# Design review: an antibody Fv against C. elegans vitellogenin-1

The starting design is an antibody Fv that the modelling cannot place on its target with any confidence. That target is a sequence from vitellogenin-1 (vit-1), a yolk protein precursor of Caenorhabditis elegans. All structures and binding changes here come from computational prediction, not from experiments.

Target sequence: SVCKVQKNQIRTFDDVLYNTPLTTCYSLIAKDCSEEPTFAVLSKKTEKNSEEMIIKVIRGEQEIVAQLQNEEIRVKVDGKKILSEDYSAHQIERLGESDIVIELPEGEVRFDGYTIKTQLPSYSRKNQLCGLCGNNDDESTNEFYTSDNTETKDIEEFHRSYLLKNEECE

Starting design: VH: EVQLVQSGAEVKKPGSSVKVSCKASGGTFRTYVISWVRQAPGQGLEWMGVIIPIFGKANYAQKFQGRVTITADESTSTAYMELSSLRSEDTAVYYCARGPNYRTTFDYWGQGTLVTVSS VL: NFMLTQPHSVSESPGKTVTISCTRSSGSIASNFVQWYQQRPGSAPTTVIYEDYQRPSGVPDRFSGSIDSSSNSASLTISGLKTEDEADYYCQSYDSSNHYWVFGGGTKLTVL

In silico complex, binder last:
């Protein structure tokens, strides 16, 4: 299953498509919400009126932040900038000047500054994922679940529950 | 074949309400958004609001907040737009327009419904 | 909300090329997809360009769309103009911050 984020639209793991205005605040795109979480993928806009995004991937204890800078992807691991020759040591693959793959425990995230593709194994009955990409239960008519696992039909409530708002973003 | 068929023309008095229907055929109703767009005589297109069927939620242009209600009946594949407190400035052709949930384009338009508000 | 500004009218001779501009007032034109609709007199609009550049089935390849980030504008270009192209043309984009579908004011194309 693939979740795609591009141009203020999200296509979920369950093939549900909706418009969401990502902001300069991080939003939770997809997370392992099991008892022992293994990854989280977050994203924000670089600025309010841009389609360009910054991605943050939490993988175990490691934090990976990537963004496009001067038409080249810049990657930081635990706050430290790393060079493309060191990507493989961090399970990151460079596919082009502005295109990378970040490995997840059971999948991957592809990012080029404008599009986020989170690919996970197909699980017809696994409901342990949460975030704006949904729960990957292979049902396109499912109700959305907020961050406190409350079912909602209100897309704004759903989106707000995954927004990491603070006073430095909008 | 996808079609959007709207209800017929209406003549209304100021202060009354009008409810226009838009029956969709072709495709699965829940996979589309239905917008309402009006066009006053000699004027351009003006977006009024949208129903997002998968969430059961309507969003409205600020100009129409409080006067417009957009609903949908999935069992009949029909969307409705009701505009209240009508004024002569509301005389227009009202269109419904459809687009896929995941896109911000309209791929099909209804034939339009003329609403005339006359004293 | 942002606004989309179009020229009120444009004209050109059959066989020639015309370009209709659509300028976004605030925020980047590239932030959201731009659509173009054709409306002939007495008819409902029809889509001639969606998602910046794409043509629906049945729309001739002489219709094309483009995005120019430096002028913050989108353009509809019609080459090989025919008298049947005489119509009103509207650009449209989506304001994701306010959840609005924004239309330009419309451009009347006259084919002389």
């Amino acid at each position: 299953s693939v979740c795609k984020v591009q141009k203020n639209q999200i296509r979920t793991f369950d093939d549900v498509l909706y418009n969401t205005p990502l902001t300069t605040c991080y939003s939770l795109i997809a997370k392992d919400c099991s008892e022992e979480p293994t990854f989280a993928v977050l994203s924000k806009k670089t600025e309010k009126n841009s389609e360009e995004m910054i991605i943050k991937v939490i993988r175990g204890e490691q934090e990976i932040v990537a963004q496009l800078q001067n038409e080249e992807i810049r990657v930081k691991v635990d706050g430290k900038k790393i060079l493309s020759e060191d990507y493989s040591a961090h399970q990151i693959e460079r596919l082009g000047e502005s295109d990378i793959v970040i490995e997840l425990p059971e999948g991957e995230v592809r990012f080029d500054g404008y599009t986020i593709k989170t690919q996970l194994p197909s699980y017809s009955r696994k409901n342990q994922l949460c975030g704006l990409c949904g729960n990957n239960d292979d049902e396109s008519t499912n109700e959305f679940y907020t961050s406190d696992n409350t079912e909602t039909k209100d897309i704004e409530e759903f989106h707000r529950s995954y927004l990491l708002k603070n006073e430095e973003c909008e | 074949e996808v079609q959007l068929v709207q209800s017929g023309a209406e003549v209304k008095k100021p202060g009354s309400s009008v409810k226009v229907s838009c029956k969709a055929s072709g495709g699965t109703f829940r996979t589309y958004v239905i917008s309402w767009v009006r066009q006053a005589p000699g004027q351009g297109l003006e977006w009024m609001g949208v129903i997002i069927p998968i969430f059961g939620k309507a969003n409205y242009a600020q100009k129409f907040q409080g006067r417009v209600t957009i609903t949908a009946d999935e069992s009949t594949s029909t969307a409705y737009m009701e505009l209240s407190s009508l004024r002569s400035e509301d005389t227009a052709v009202y269109y419904c327009a459809r687009g896929p949930n995941y896109r911000t384009t309209f791929d099909y338009w209804g034939q339009g419904t003329l609403v005339t508000v006359s004293s | 909300n942002f606004m989309l500004t179009q020229p009120h009218s444009v004209s050109e001779s059959p066989g020639k090329t015309v370009t209709i501009s659509c300028t976004r007032s605030s925020g980047s034109i590239a932030s959201n997809f731009v659509q173009w609709y054709q409306q002939r007199p007495g008819s409902a609009p029809t889509t001639v360009i969606y998602e910046d550049y794409q043509r629906p089935s049945g729309v001739p390849d002489r219709f094309s769309g483009s995005i120019d980030s430096s002028s913050n504008s989108a353009s509809l270009t019609i080459s090989g103009l025919k008298t049947e192209d005489e119509a009103d043309y509207y650009c449209q984009s989506y304001d994701s911050s306010n959840h609005y579908w924004v239309f330009g004011g419309g451009t009347k194309l006259t084919v002389l």

Binder residues are marked VH or VL and numbered sequentially along each chain, without an antibody numbering scheme. Each round mutates the incumbent, the best design so far.

## Round 1: VH F55M, VH N101I and VL W101E

Mutating VH F55M in CDR-H2, VH N101I in CDR-H3 and VL W101E in CDR-L3 leaves predicted binding as poor as before. Neither version settles into a reliable position on the target, so there are no trustworthy contacts to compare. The starting design remains the incumbent.

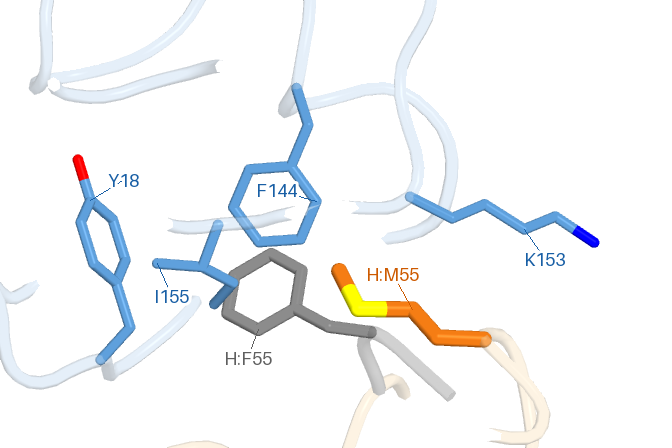
VH F55M is shown with the old side chain in gray, the new one in orange, and target Y18, F144, K153 and I155 in blue. Throughout, dashed lines are the polar contacts of just the one model drawn; only those that persist from model to model count as bonds in the text.

## Round 2: VL S31T and VL F33E

The CDR-L1 pair VL S31T and VL F33E gives an equally poor predicted binder. Adding a methyl group and trading an aromatic ring for an acid leaves the placement uncertain, and neither mutation is kept.

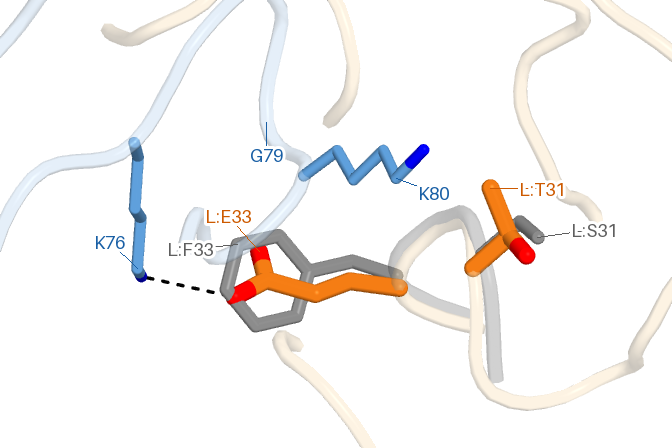
VL S31T and F33E appear near target K76, G79 and K80, with the old binder superimposed on the new pose.

## Round 3: VH R30S, VL N32D and VL F33Y

With VH R30S, VL N32D and VL F33Y, predicted binding is far stronger. The Fv now has a defined pose, in which VH S30 of CDR-H1 rests against target L164. In CDR-L1, VL Y33 only grazes target K80, and VL D32 has no consistent partner.

A small serine may fit beside the leucine where a long, charged arginine cannot, but the effect of each mutation is not isolated. All three are carried forward.

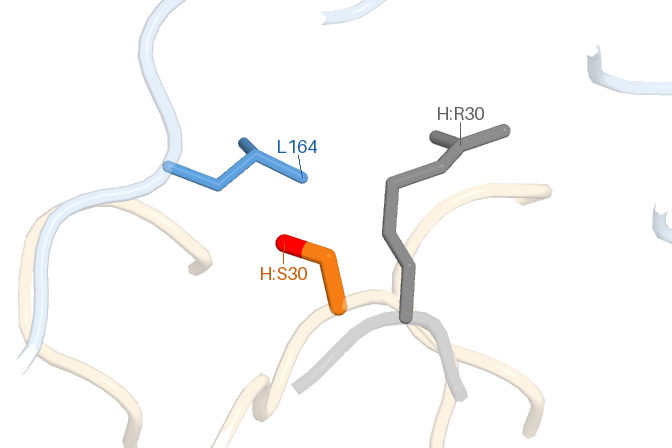
VH R30S appears beside target L164, with the old binder superimposed on the new pose.

## Round 4: VL S96R

Predicted affinity is about the same after VL S96R in CDR-L3. The serine makes no lasting contact, whereas the arginine forms a salt bridge with target E61. VH R103 also pairs with target D78, while VH E1 loses its backbone hydrogen bond to target E168. Exposed charge pairs may do little more than repay the cost of shedding water. The incumbent stays.

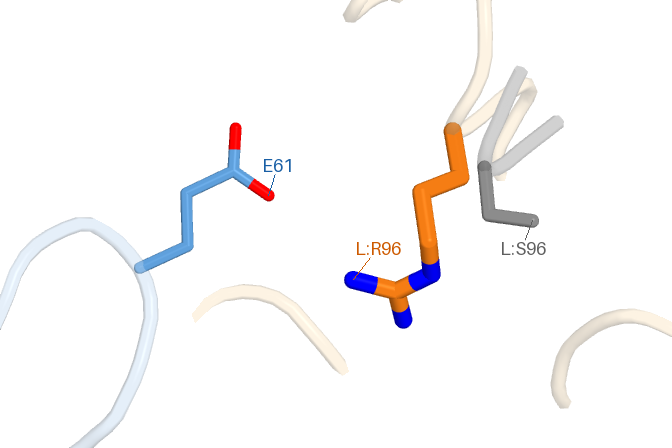
VL S96R is shown with target E61.

## Round 5: VH G26K

VH G26K in CDR-H1 makes a far poorer predicted binder. The glycine has a backbone hydrogen bond to target E167, and with lysine the whole Fv loses its reliable placement. Glycine allows backbone angles and close approaches that other residues resist, and this loop plausibly needs that freedom. The mutation is dropped.

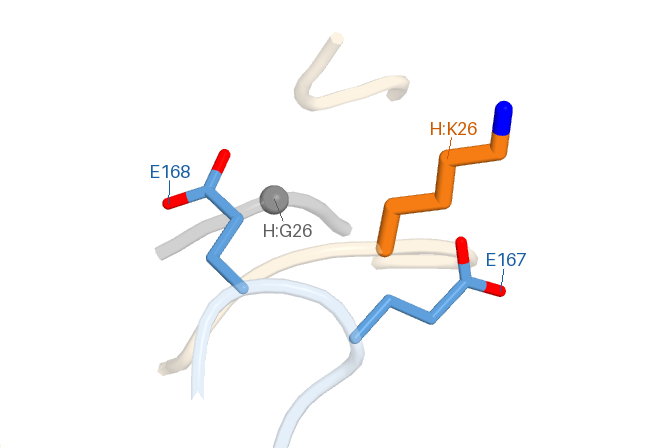
VH G26K is shown with target E167 and E168.

## Round 6: VH T28Y and VL S96R

Predicted affinity decreases when VH T28Y is combined with VL S96R. In CDR-H1, VH T28 lies against target Y26 and L164. The tyrosine also reaches target C25, N166 and C169, hydrogen bonding to N166 and the Y26 backbone. VL R96 replaces an unengaged serine and pairs with target D78.

However, the pose shifts. VH E1, G26 and G27 lose their backbone hydrogen bonds to target E168, E167 and N166, and VH E1 sits near the like-charged E168. These costs may outweigh the new contacts, and the pair is not kept.

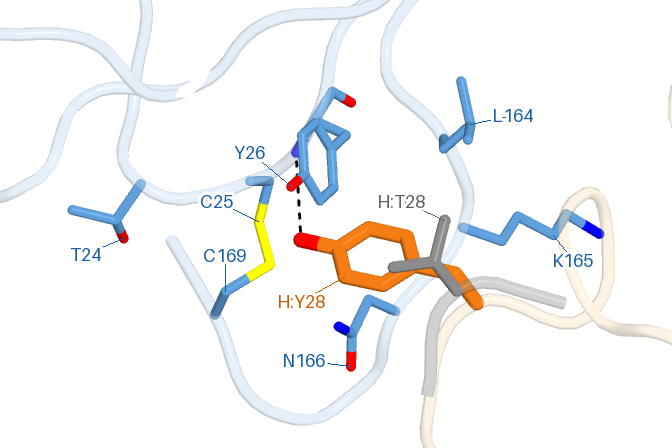
VH T28Y is shown with target T24, C25, Y26, L164, K165, N166 and C169.

## Round 7: VH I52R and VH P100E

Together, VH I52R in CDR-H2 and VH P100E in CDR-H3 leave predicted binding essentially unchanged. VH I52 only brushes target G60, while the longer arginine lies against target I58 on a strand. Both proline and glutamate at VH 100 merely skim target E63. Gains elsewhere, including a hydrogen bond from VH T28 to target N166, may be offset by losing that from VH T31 to target K56. The incumbent is retained.

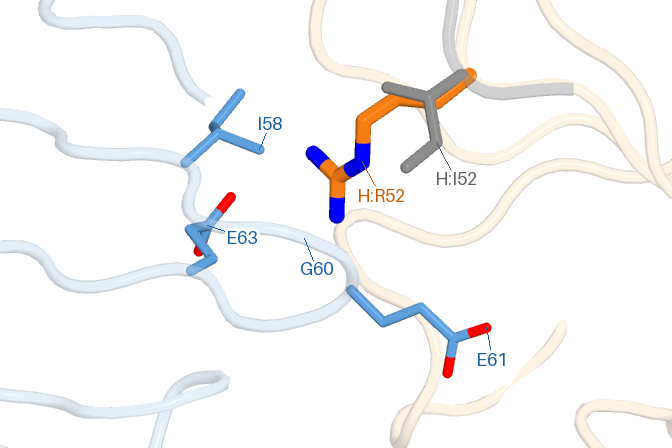
VH I52R is shown with target I58, G60, E61 and E63.

## Round 8: VH I52Y

Predicted binding is weaker with VH I52Y. Like arginine, tyrosine exchanges the light touch on target G60 for packing against target I58. Here, though, VH S30 comes away from target L164, and VH T31 from target L42 and I58, even as VH T28 and F55 gain contacts. The rigid ring may displace CDR-H1 where a flexible arginine can adapt. It is not carried forward.

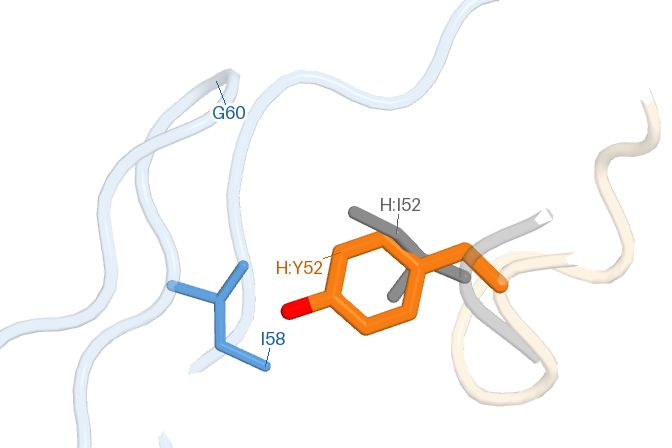
VH I52Y is shown with target I58 and G60.

## Round 9: VH T28Y and VH I52R

Pairing VH T28Y with VH I52R increases predicted affinity. VH Y28 keeps the threonine's packing against target Y26 and L164, extends it to N166, and hydrogen bonds to N166 and the Y26 backbone. VH R52 again reaches target I58. VH S75 gains a backbone hydrogen bond to target K165, while VH E1 and G27 lose theirs and VH T31 leaves target L42.

Unlike in round 6, the bond from VH G26 to target E167 survives, which may let the tyrosine's contacts pay off. Neither mutation is tested alone, so credit goes to the pair, and both enter the incumbent.

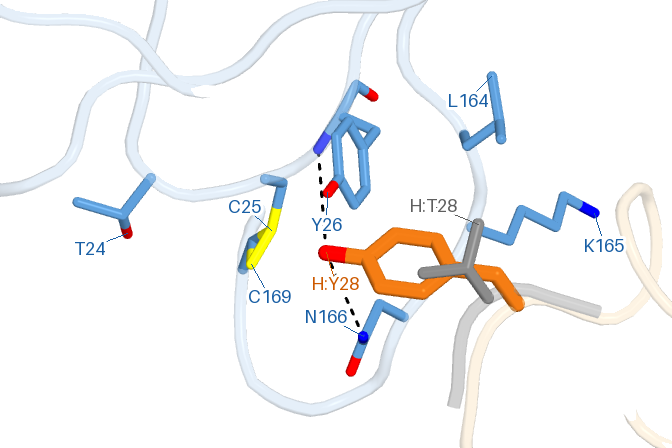
VH T28Y is drawn among target T24, C25, Y26, L164, K165, N166 and C169.

## Round 10: VH T105P

VH T105P in CDR-H3 makes little difference to predicted binding. Neither residue holds a contact with the target. VH R52 gains a hydrogen bond to the target E61 backbone and VH R103 meets target D78, while VH S75 loses its bond to target K165. These indirect changes appear to balance, and the threonine stays.

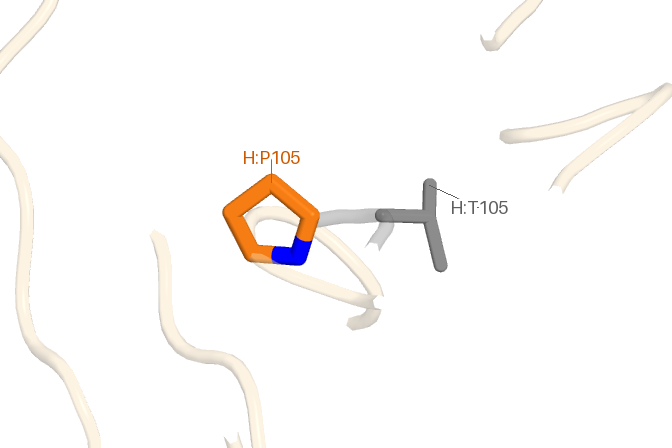
VH T105P is shown with the old binder superimposed on the new pose and no target residue close enough to draw.

## Round 11: VH Y28T, VH G99S and VH T105A

A slightly poorer predicted binder results from VH Y28T, G99S and T105A. Back as threonine, VH 28 touches only target L164, giving up Y26 and N166. The CDR-H3 positions have no stable target contact before or after. Losing the tyrosine is the likeliest cost, perhaps softened as VH G27 regains target N166 and VH T31 regains target L42 and K56. The incumbent stands.

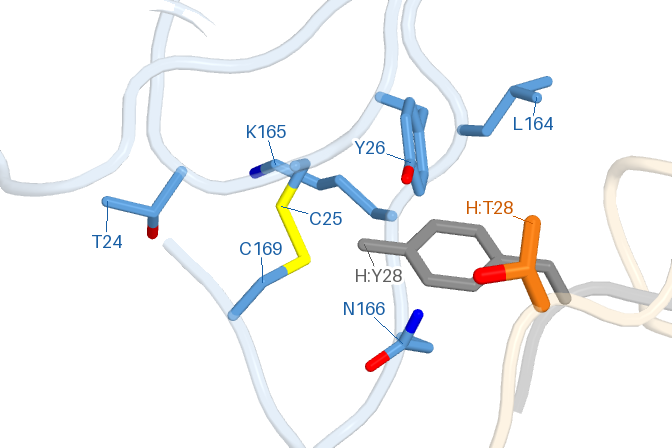
VH Y28T is shown with target T24, C25, Y26, L164, K165, N166 and C169.

## Round 12: VH P100E and VH T105P

Predicted affinity holds roughly level with VH P100E and T105P. VH E100 skims target K56 as well as E63 but forms no salt bridge, and VH 105 stays unengaged. VH R103 meets target D78 but also nears the positive K80, and VH S75 lets go of target K165. Neither mutation is adopted.

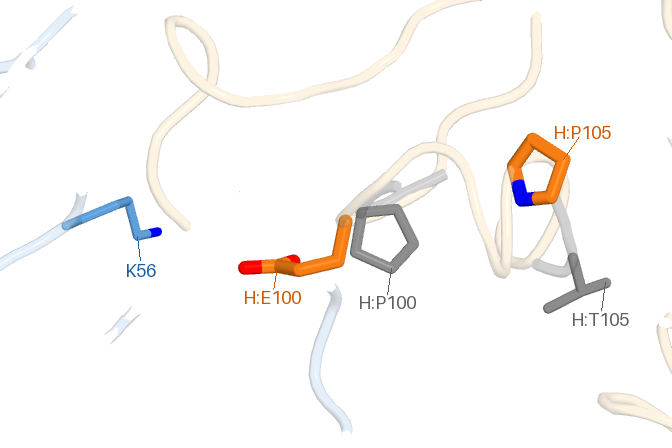
VH P100E and T105P are shown with target K56.

## Round 13: VH G99S and VL Y53N

VH G99S in CDR-H3 and VL Y53N in CDR-L2 yield a better predicted binder. Neither position consistently touches the target in either form, so the contacts do not explain the gain. An effect on loop shape is possible, though it cannot be assigned to either mutation. Both join the incumbent.

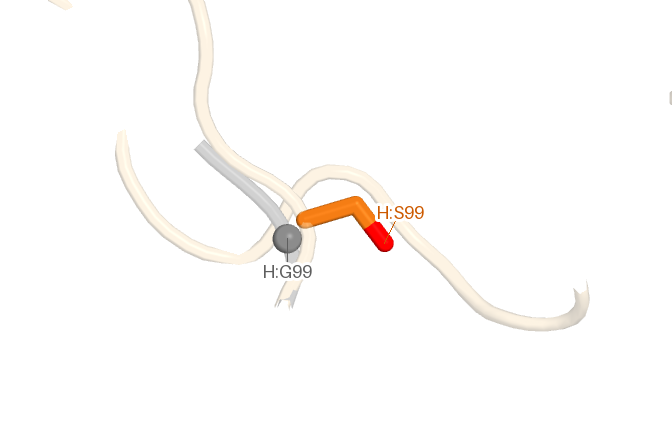
VH G99S is shown with no target residue near enough to draw.

## Round 14: VH T31Y

After VH T31Y in CDR-H1, predicted binding is far weaker. The threonine sits against target I58, while the tyrosine spreads across target Y26, L42, K56, I58 and L164. Meanwhile VH Y28 loses its hydrogen bonds to target Y26 and N166, VH S30 leaves target L164, and VH E1 approaches the like-charged target E168.

The ring seems to crowd its neighbors out of position, a cost that a new salt bridge between VH R52 and target E63 does not cover. The mutation is discarded.

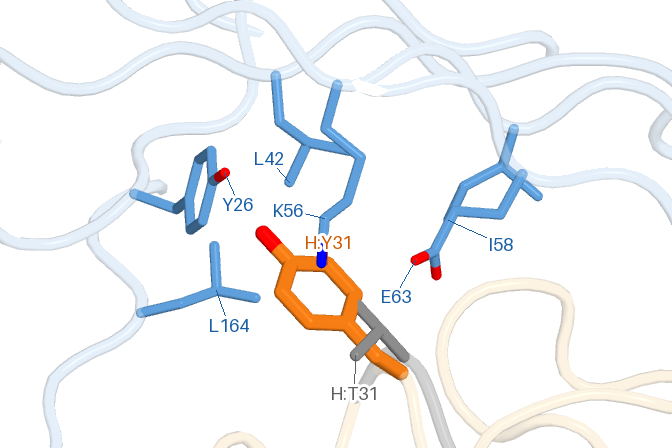
VH T31Y is shown with target Y26, L42, K56, I58, E63 and L164.

## The resulting design

The best design overall comes from round 13. It carries VH T28Y, R30S, I52R and G99S with VL N32D, F33Y and Y53N. Its interface is confidently modelled, and its predicted binding is far stronger than at the start.

Final design: VH: EVQLVQSGAEVKKPGSSVKVSCKASGGYFSTYVISWVRQAPGQGLEWMGVIRPIFGKANYAQKFQGRVTITADESTSTAYMELSSLRSEDTAVYYCARSPNYRTTFDYWGQGTLVTVSS VL: NFMLTQPHSVSESPGKTVTISCTRSSGSIASDYVQWYQQRPGSAPTTVIYEDNQRPSGVPDRFSGSIDSSSNSASLTISGLKTEDEADYYCQSYDSSNHYWVFGGGTKLTVL

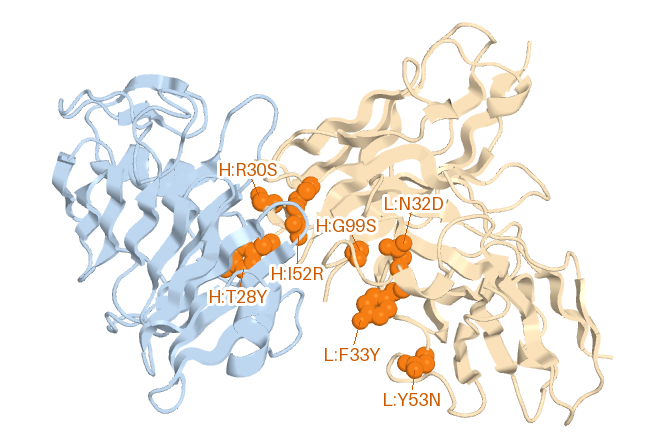
The final complex shows the target in pale blue, the binder in pale orange, and side chains that differ from the start as orange spheres.

## What this target wants from a binder

The predictions favor a CDR-H1 fitted closely to the target loops at Y26 and L164 to E167. That means glycine at VH 26, a tyrosine that both packs and hydrogen bonds at VH 28, and small residues at VH 30 and 31. The tyrosine is favored alongside a long, flexible arginine at VH 52, against target I58.

Other modelled contacts come from unchanged residues, whose alternatives are largely untested. Hydrophobic VH I54 and F55 cover target P37, F39, A40, L42 and I58. Complementary charges pair VH K57 with target E36 and VL E51 with target K80. VH N101 hydrogen bonds to the target D78 backbone, while VH Y102, VL Y94 and VL H99 gather around target E61.

The predictions argue against lysine at VH 26 and tyrosine at VH 31 or 52, and show no benefit from an extra salt bridge at VL 96. Added contacts are a poor guide when they unsettle CDR-H1, while positions that do not touch the target can still be worth varying.